The target is a DNA repair protein from Campylobacter, or possibly one domain of it.

Target sequence: MNLKDFLQNNSLKTKEIKVDGIDEKITIKQLSMLEQYELMKNHKIEFKKDSDDTNEINIEAISNNSNFRTEVVLKGLVEPRLSKKEITQLNQTALAVISKIADEILTFSVEVPKQESKGD

Starting minibinder sequence: GEEEEELEEFARFLRRLARRDLRFLRRFARRRKLSEEEQEELERMFFFFYRQAFRVARREFGRGIDRRSISRLFWSLLSDFFSVIEERLEEQ

Co-folded model of the target and the binder:
Amino acid sequence: MNLKDFLQNNSLKTKEIKVDGIDEKITIKQLSMLEQYELMKNHKIEFKKDSDDTNEINIEAISNNSNFRTEVVLKGLVEPRLSKKEITQLNQTALAVISKIADEILTFSVEVPKQESKGD
Amino acid sequence: GEEEEELEEFARFLRRLARRDLRFLRRFARRRKLSEEEQEELERMFFFFYRQAFRVARREFGRGIDRRSISRLFWSLLSDFFSVIEERLEEQ
């Protein structure tokens, strides 16, 4: 395997998804772990301090952090492109859709690599 | 029912993998003599990524993914996490 093939095989992926309430498919991309790390630091994502070490996986809601989720979309939404200004002018219904897109990007960024299937 | 018992067993499997990985992270922090603040930051990042990994694993379990693939997900996640941490340490 040459270097070019290696880099292409190990690059961040994109995919088309369908989100409830939106007829067109949208294109999202994976965020690198470094990108996610920086976003979390910049937005001071908080977890419960009192969590028992045996319950370390029970992470309290960062899903409701609209600023963090907006930045996730700004970095991970490939098509259509949205600006920060456009997102900040959205009503509650549209912001809920933005939040769902952020969840898909975050999930895709951790997703198990698998063979492409027809109809993905 | 039997389906609910399988989901609970799967959840216990996931927690077991995550606890193993957390022990690796804590050992790493100790070996590198990270401050308590640095270790707390790493654990916050760990929990964030593993929460997302749990969501992925549960979704894929309903689609018939095997445990080997889930173990690979967790291993890949841990390896990527350490790579990011080491890159940051080299920049200091």

Every structure described here, and every gain, loss or lack of change in binding, is a computational estimate rather than a measurement.

The E60M mutation is predicted to weaken binding greatly. Glu60, in the binder's second helix, only grazes target Lys114, yet the methionine mutant cannot be placed reliably on the target. Losing a negative charge near the lysine may matter, but so faint a contact hardly explains so large an effect. The starting design remains the baseline.

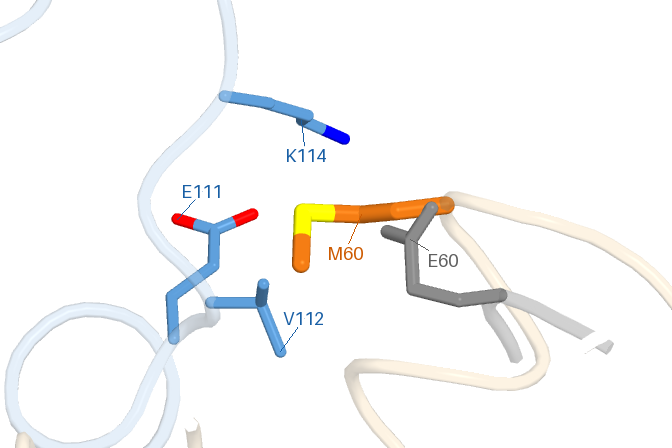
E60M, overlaid on the earlier design's pose near target Glu111, Val112 and Lys114, with the old side chain gray, the new one orange and target residues blue. Each close-up shows one of several predicted models, with close polar atoms joined by dashes; the text counts only contacts that most of the models share.

With E41S+R51F, predicted affinity falls sharply. In helix 2 of the baseline, Glu41 hydrogen-bonds to target Tyr37 and rests against Lys41, while Arg51 hydrogen-bonds to the backbone of target Ile59. Serine probably lacks the reach for the first role, and phenylalanine has no side-chain donor for the second. The mutant finds no dependable pose and is discarded, with neither mutation separately to blame.

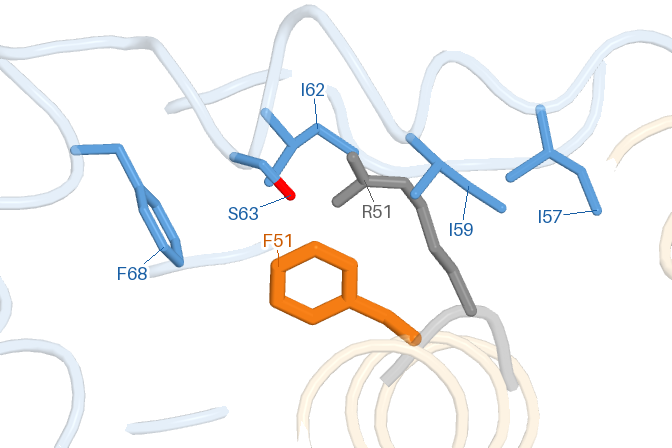
R51F beside target Ile57, Ile59, Ile62, Ser63 and Phe68.

V56A+I65Q outperforms the baseline in silico. Val56 of helix 2 touches target Thr107, Glu111 and Val112, whereas alanine reaches only Glu111. Position 65, in a binder loop, has no lasting target contact before or after. Binder Arg59 gains a salt bridge to target Glu104, though it also approaches the like charge of target Lys15. The smaller side chain may let the helix settle differently, but the credit belongs to the pair, and both are carried forward.

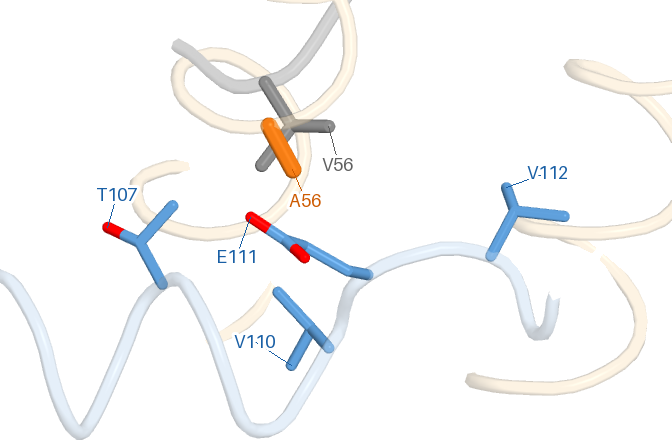
V56A with target Thr107, Val110, Glu111 and Val112.

Q52Y is predicted to strengthen binding. In the baseline, Gln52 of helix 2 leans on target Leu106. Tyrosine extends across Asp103, Leu106 and Thr107 and hydrogen-bonds to Asp103, so its broad ring and polar tip seem suited to this partly hydrophobic, partly acidic helix face. Binder Arg55 also gains a salt bridge to target Glu104, while binder Ala18 loses touch with target Ile57. Tyr52 joins the baseline.

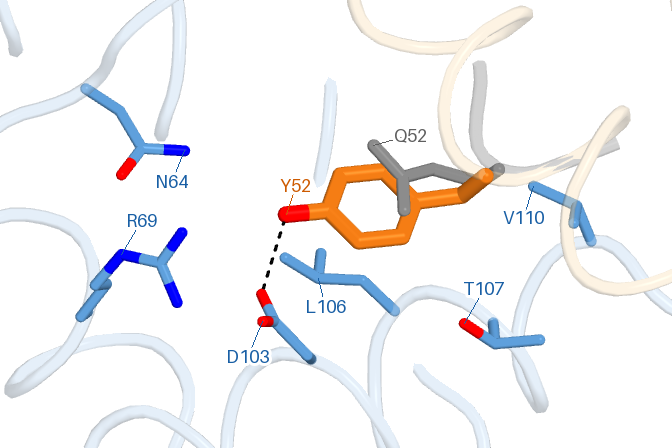
Q52Y among target Asn64, Arg69, Asp103, Leu106, Thr107 and Val110.

The F49W+R59H mutant is a much poorer predicted binder. Both positions lie in helix 2, where Phe49 nestles against target Met33, Gln36 and Met40, and Arg59 pairs with target Glu104. Tryptophan could crowd the first site, and the shorter, mostly neutral histidine could forfeit the salt bridge. With no trustworthy model of the complex, these remain conjectures, and neither mutation is kept.

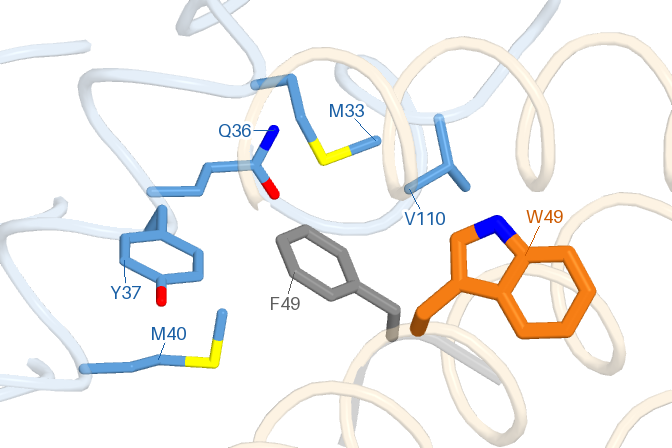
F49W, overlaid on the earlier design's pose, with target Met33, Gln36, Tyr37, Met40 and Val110.

Predicted affinity rises with F48V+R51Y, again in helix 2. Valine keeps the contacts of Phe48 with target Met40, Ile45 and Ile62 but gives up Phe68 and Leu106. Arg51 lies against target Ile59 and near the positive charge of target Arg69, whereas its replacement tyrosine rests on Ile62. Relief of charge repulsion may help, as may a better fit of one small and one large side chain around Ile62. The two enter the baseline together, their contributions unresolved.

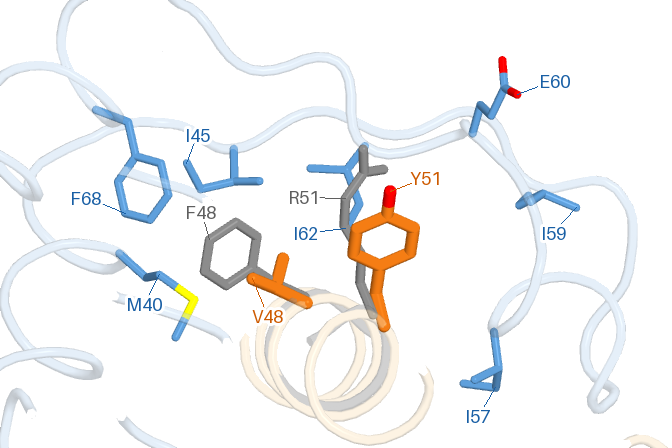
F48V+R51Y with target Met40, Ile45, Ile57, Ile59, Glu60, Ile62 and Phe68.

F47L+F49H is far less likely to bind, by the model. The binder's Phe47, in helix 2, meets the target's own Phe47 and Ile57, both in loops, while binder Phe49 covers target Met33, Gln36 and Met40. Leucine removes an aromatic face, and histidine brings polarity between the methionines. Either could account for the lack of a credible pose, and both phenylalanines stay.

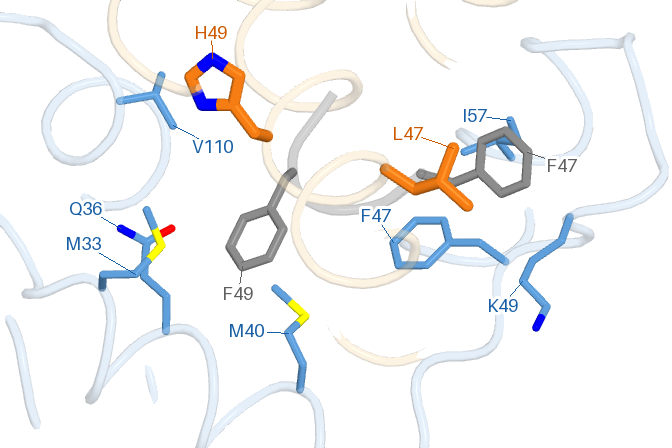
F47L+F49H with target Met33, Gln36, Met40, Phe47, Lys49, Ile57 and Val110.

L22E underperforms badly in silico and is dropped. Leu22, in the binder's first helix, just brushes target Asp52, and the mutant has no well-defined placement. Glutamate might repel that aspartate or disturb the binder's own helical packing, but the slight original contact offers little explanation.

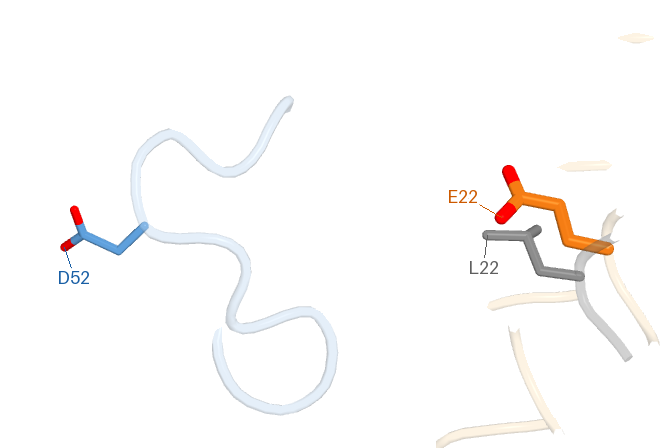
L22E and target Asp52.

Y50E+Y51R is predicted to weaken binding severely, leaving the pose uncertain. Within helix 2, Tyr50 makes no persistent target contact, while Tyr51 lies against target Ile62. Restoring arginine may revive the repulsion with target Arg69, and glutamate may undermine the binder's fold. Since Arg51 is compatible with a modelled complex in earlier designs, its effect should not be assumed from this pair. The baseline is unchanged.

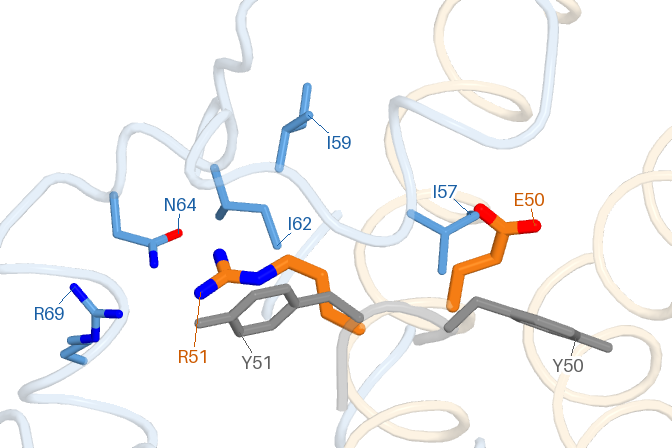
Y50E+Y51R, overlaid on the earlier design's pose, with target Ile57, Ile59, Ile62, Asn64 and Arg69.

L73Q gives a better predicted binder and becomes the baseline. Leu73, in helix 3, contacts Glu111 and Val112 in a target loop, and glutamine retains only Val112. Farther along helix 3, Phe81 gains contact with target Tyr37. A polar amide may suit the edge of this charged loop and allow a small shift of the helix, although no new hydrogen bond appears to support that reading.

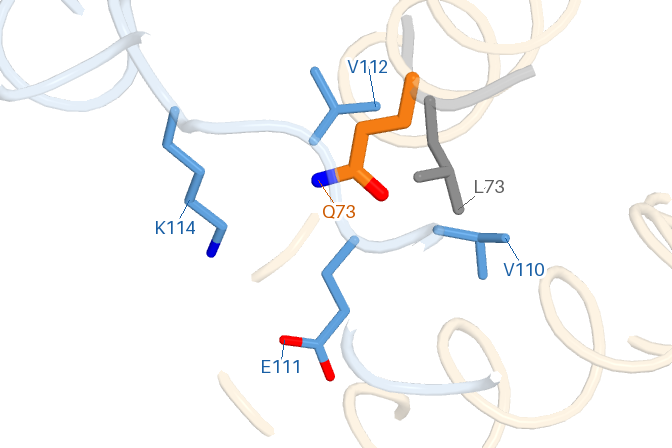
L73Q near target Val110, Glu111, Val112 and Lys114.

V84T leaves predicted affinity essentially unchanged. At this helix 3 position, valine and threonine both sit against target Met33, Leu34 and Tyr37. Their similar branched shapes presumably preserve the fit, with no evident benefit from the hydroxyl. The baseline keeps valine.

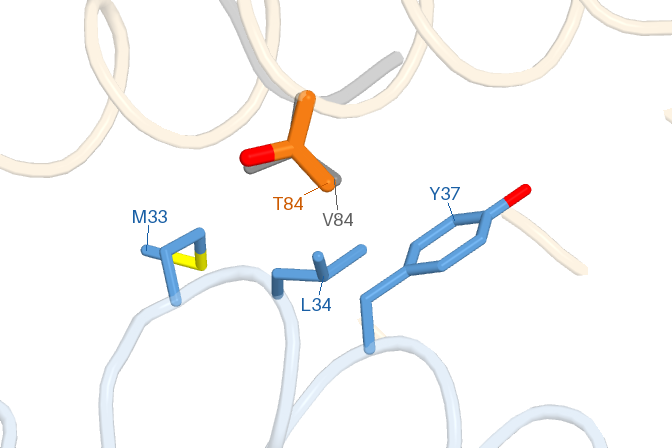
V84T against target Met33, Leu34 and Tyr37.

F47W+R88K performs on a par with the baseline in silico and is not adopted. Tryptophan maintains the contacts with target Phe47 and Ile57. In helix 3, lysine does what Arg88 does, lying along target Tyr37 and forming a salt bridge to Glu38. Each mutation conserves the chemistry of its site, which probably explains the tolerance.

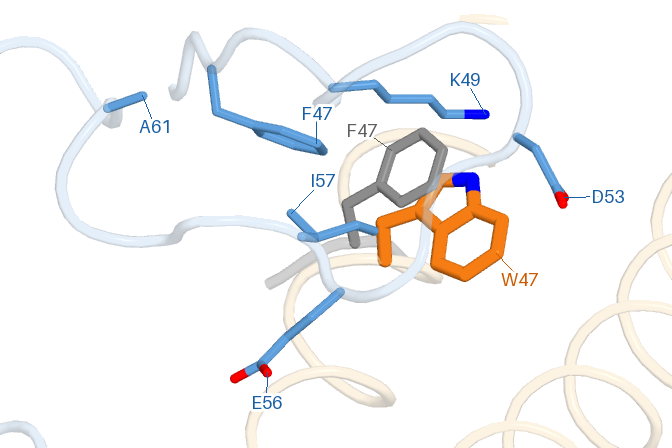
F47W with target Phe47, Lys49, Asp53, Glu56, Ile57 and Ala61.

Predicted affinity falls steeply with R55Y. From helix 2, Arg55 forms salt bridges with target Asp103 and Glu104, and both hydrogen-bonds to and lies against Thr107. Tyrosine cannot supply the positive charge this acidic patch appears to need, and the mutant has no reliable bound arrangement. Arginine is retained.

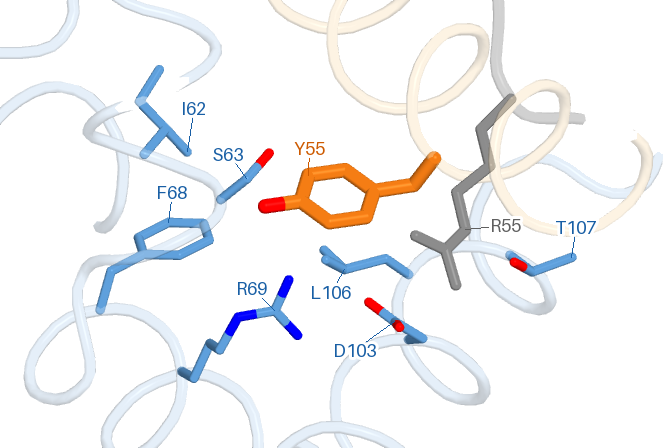
R55Y with target Ile62, Ser63, Phe68, Arg69, Asp103, Leu106 and Thr107.

The model makes Y52D much less likely to bind and cannot place it with confidence. Aspartate removes the ring spanning target Asp103, Leu106 and Thr107 and puts a negative charge where tyrosine hydrogen-bonds to Asp103. Lost surface and charge repulsion together would explain why neutral glutamine is workable here, tyrosine better and aspartate poor. Tyr52 stays.

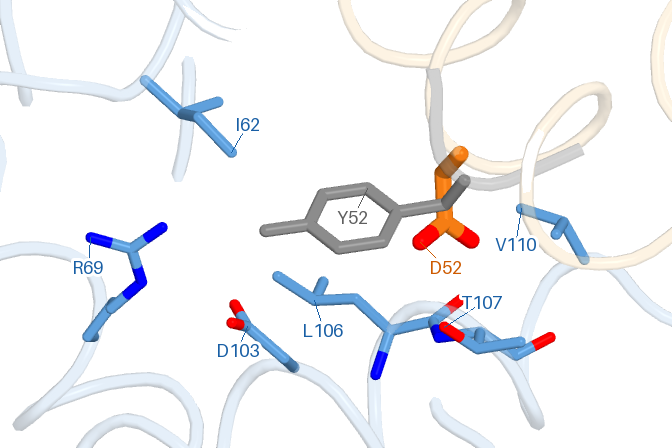
Y52D, overlaid on the earlier design's pose, with target Ile62, Arg69, Asp103, Leu106, Thr107 and Val110.

F49M+D80S is predicted to have little effect on binding. Methionine at 49 still meets target Met33 and Met40 but no longer Gln36, and serine at 80, in helix 3, touches Met33 as aspartate does. Binder Val48 loses contact with target Ile62. A flexible hydrophobic side chain can apparently stand in for Phe49, at least alongside Ser80, but the baseline is kept.

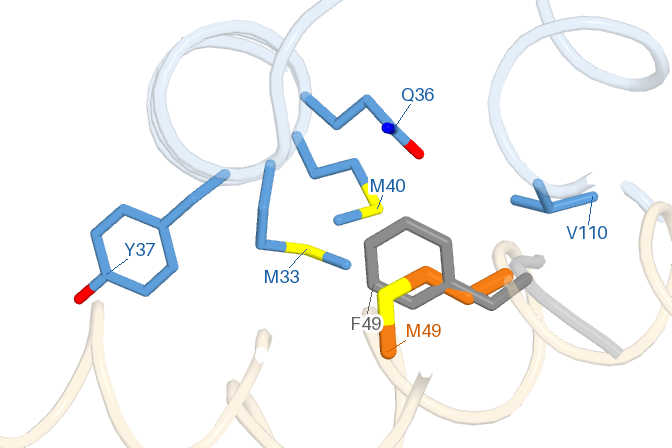
F49M with target Met33, Gln36, Tyr37, Met40 and Val110.

R59H alone produces a far poorer predicted binder and is rejected. The salt bridge from Arg59 to target Glu104 disappears, and histidine merely skims Glu111. Distant contacts go too, including the salt bridge from binder Glu41 to target Lys41 and the contact of binder Phe81 with target Tyr37. Arg59 may therefore help hold the whole binder in register. This mutation could also suffice to explain the F49W+R59H result, leaving the effect of Trp49 unknown.

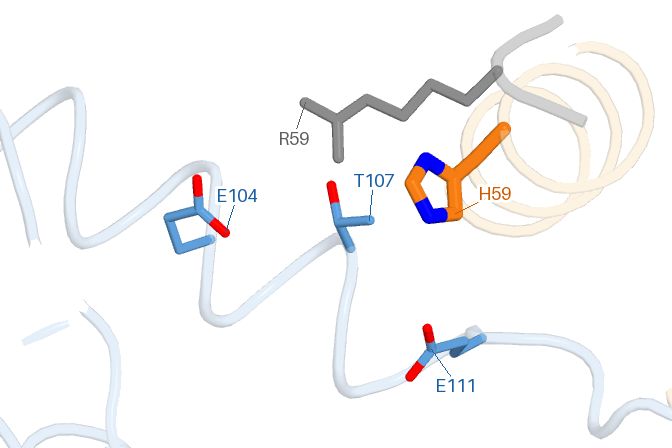
R59H near target Glu104, Thr107 and Glu111.

The best design overall carries F48V+R51Y+Q52Y+V56A+I65Q+L73Q. It is a far better predicted binder than the starting design, and its interface is modelled with confidence.

Final sequence: GEEEEELEEFARFLRRLARRDLRFLRRFARRRKLSEEEQEELERMFFVFYYYAFRAARREFGRGQDRRSISRQFWSLLSDFFSVIEERLEEQ

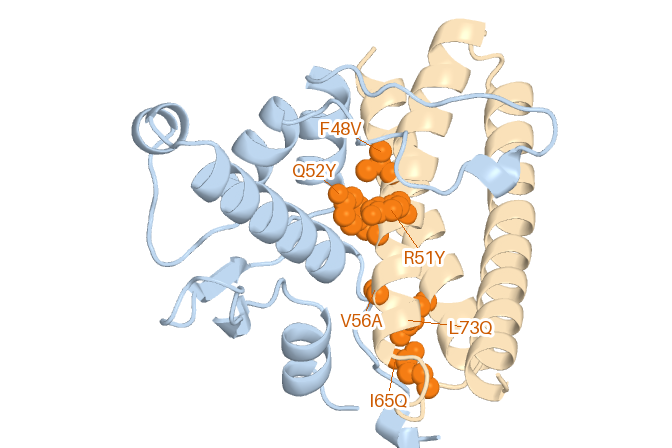
The final complex, with the target pale blue, the binder pale orange and side chains that differ from the start shown as orange spheres.

Against this target, the predictions favor a binder whose second helix combines hydrophobic fit with well-placed charge. The clearest preferences are at the target's acidic patch around Asp103 and Glu104: arginine at binder positions 55 and 59, and tyrosine at 52 to cover Leu106 and Thr107 while hydrogen-bonding to Asp103. Along the same helix, an aromatic residue at 47 suits target Phe47 and Ile57, Val48 with Tyr51 suits the region around Ile62, and phenylalanine or perhaps methionine at 49 suits Met33 and Met40. Binder Glu41, Arg44 and Met45 extend the contact to target Lys41, Ile45 and Tyr37.

In helix 3, the predictions favor glutamine over leucine at 73, accept valine or threonine at 84, and are consistent with either long basic side chain at 88, opposite target Glu38. Binder Leu77 and Phe81 complete the cover over target Met33. The mutations to avoid are those that remove the positive charge at 55 or 59 or put an acid at 52, along with L22E and E60M, whose large predicted costs the contacts do not explain. Extra bulk is not always favored, since Val48 and Ala56 each belong to a pair that raises predicted affinity despite touching less of the target than the residues they replace.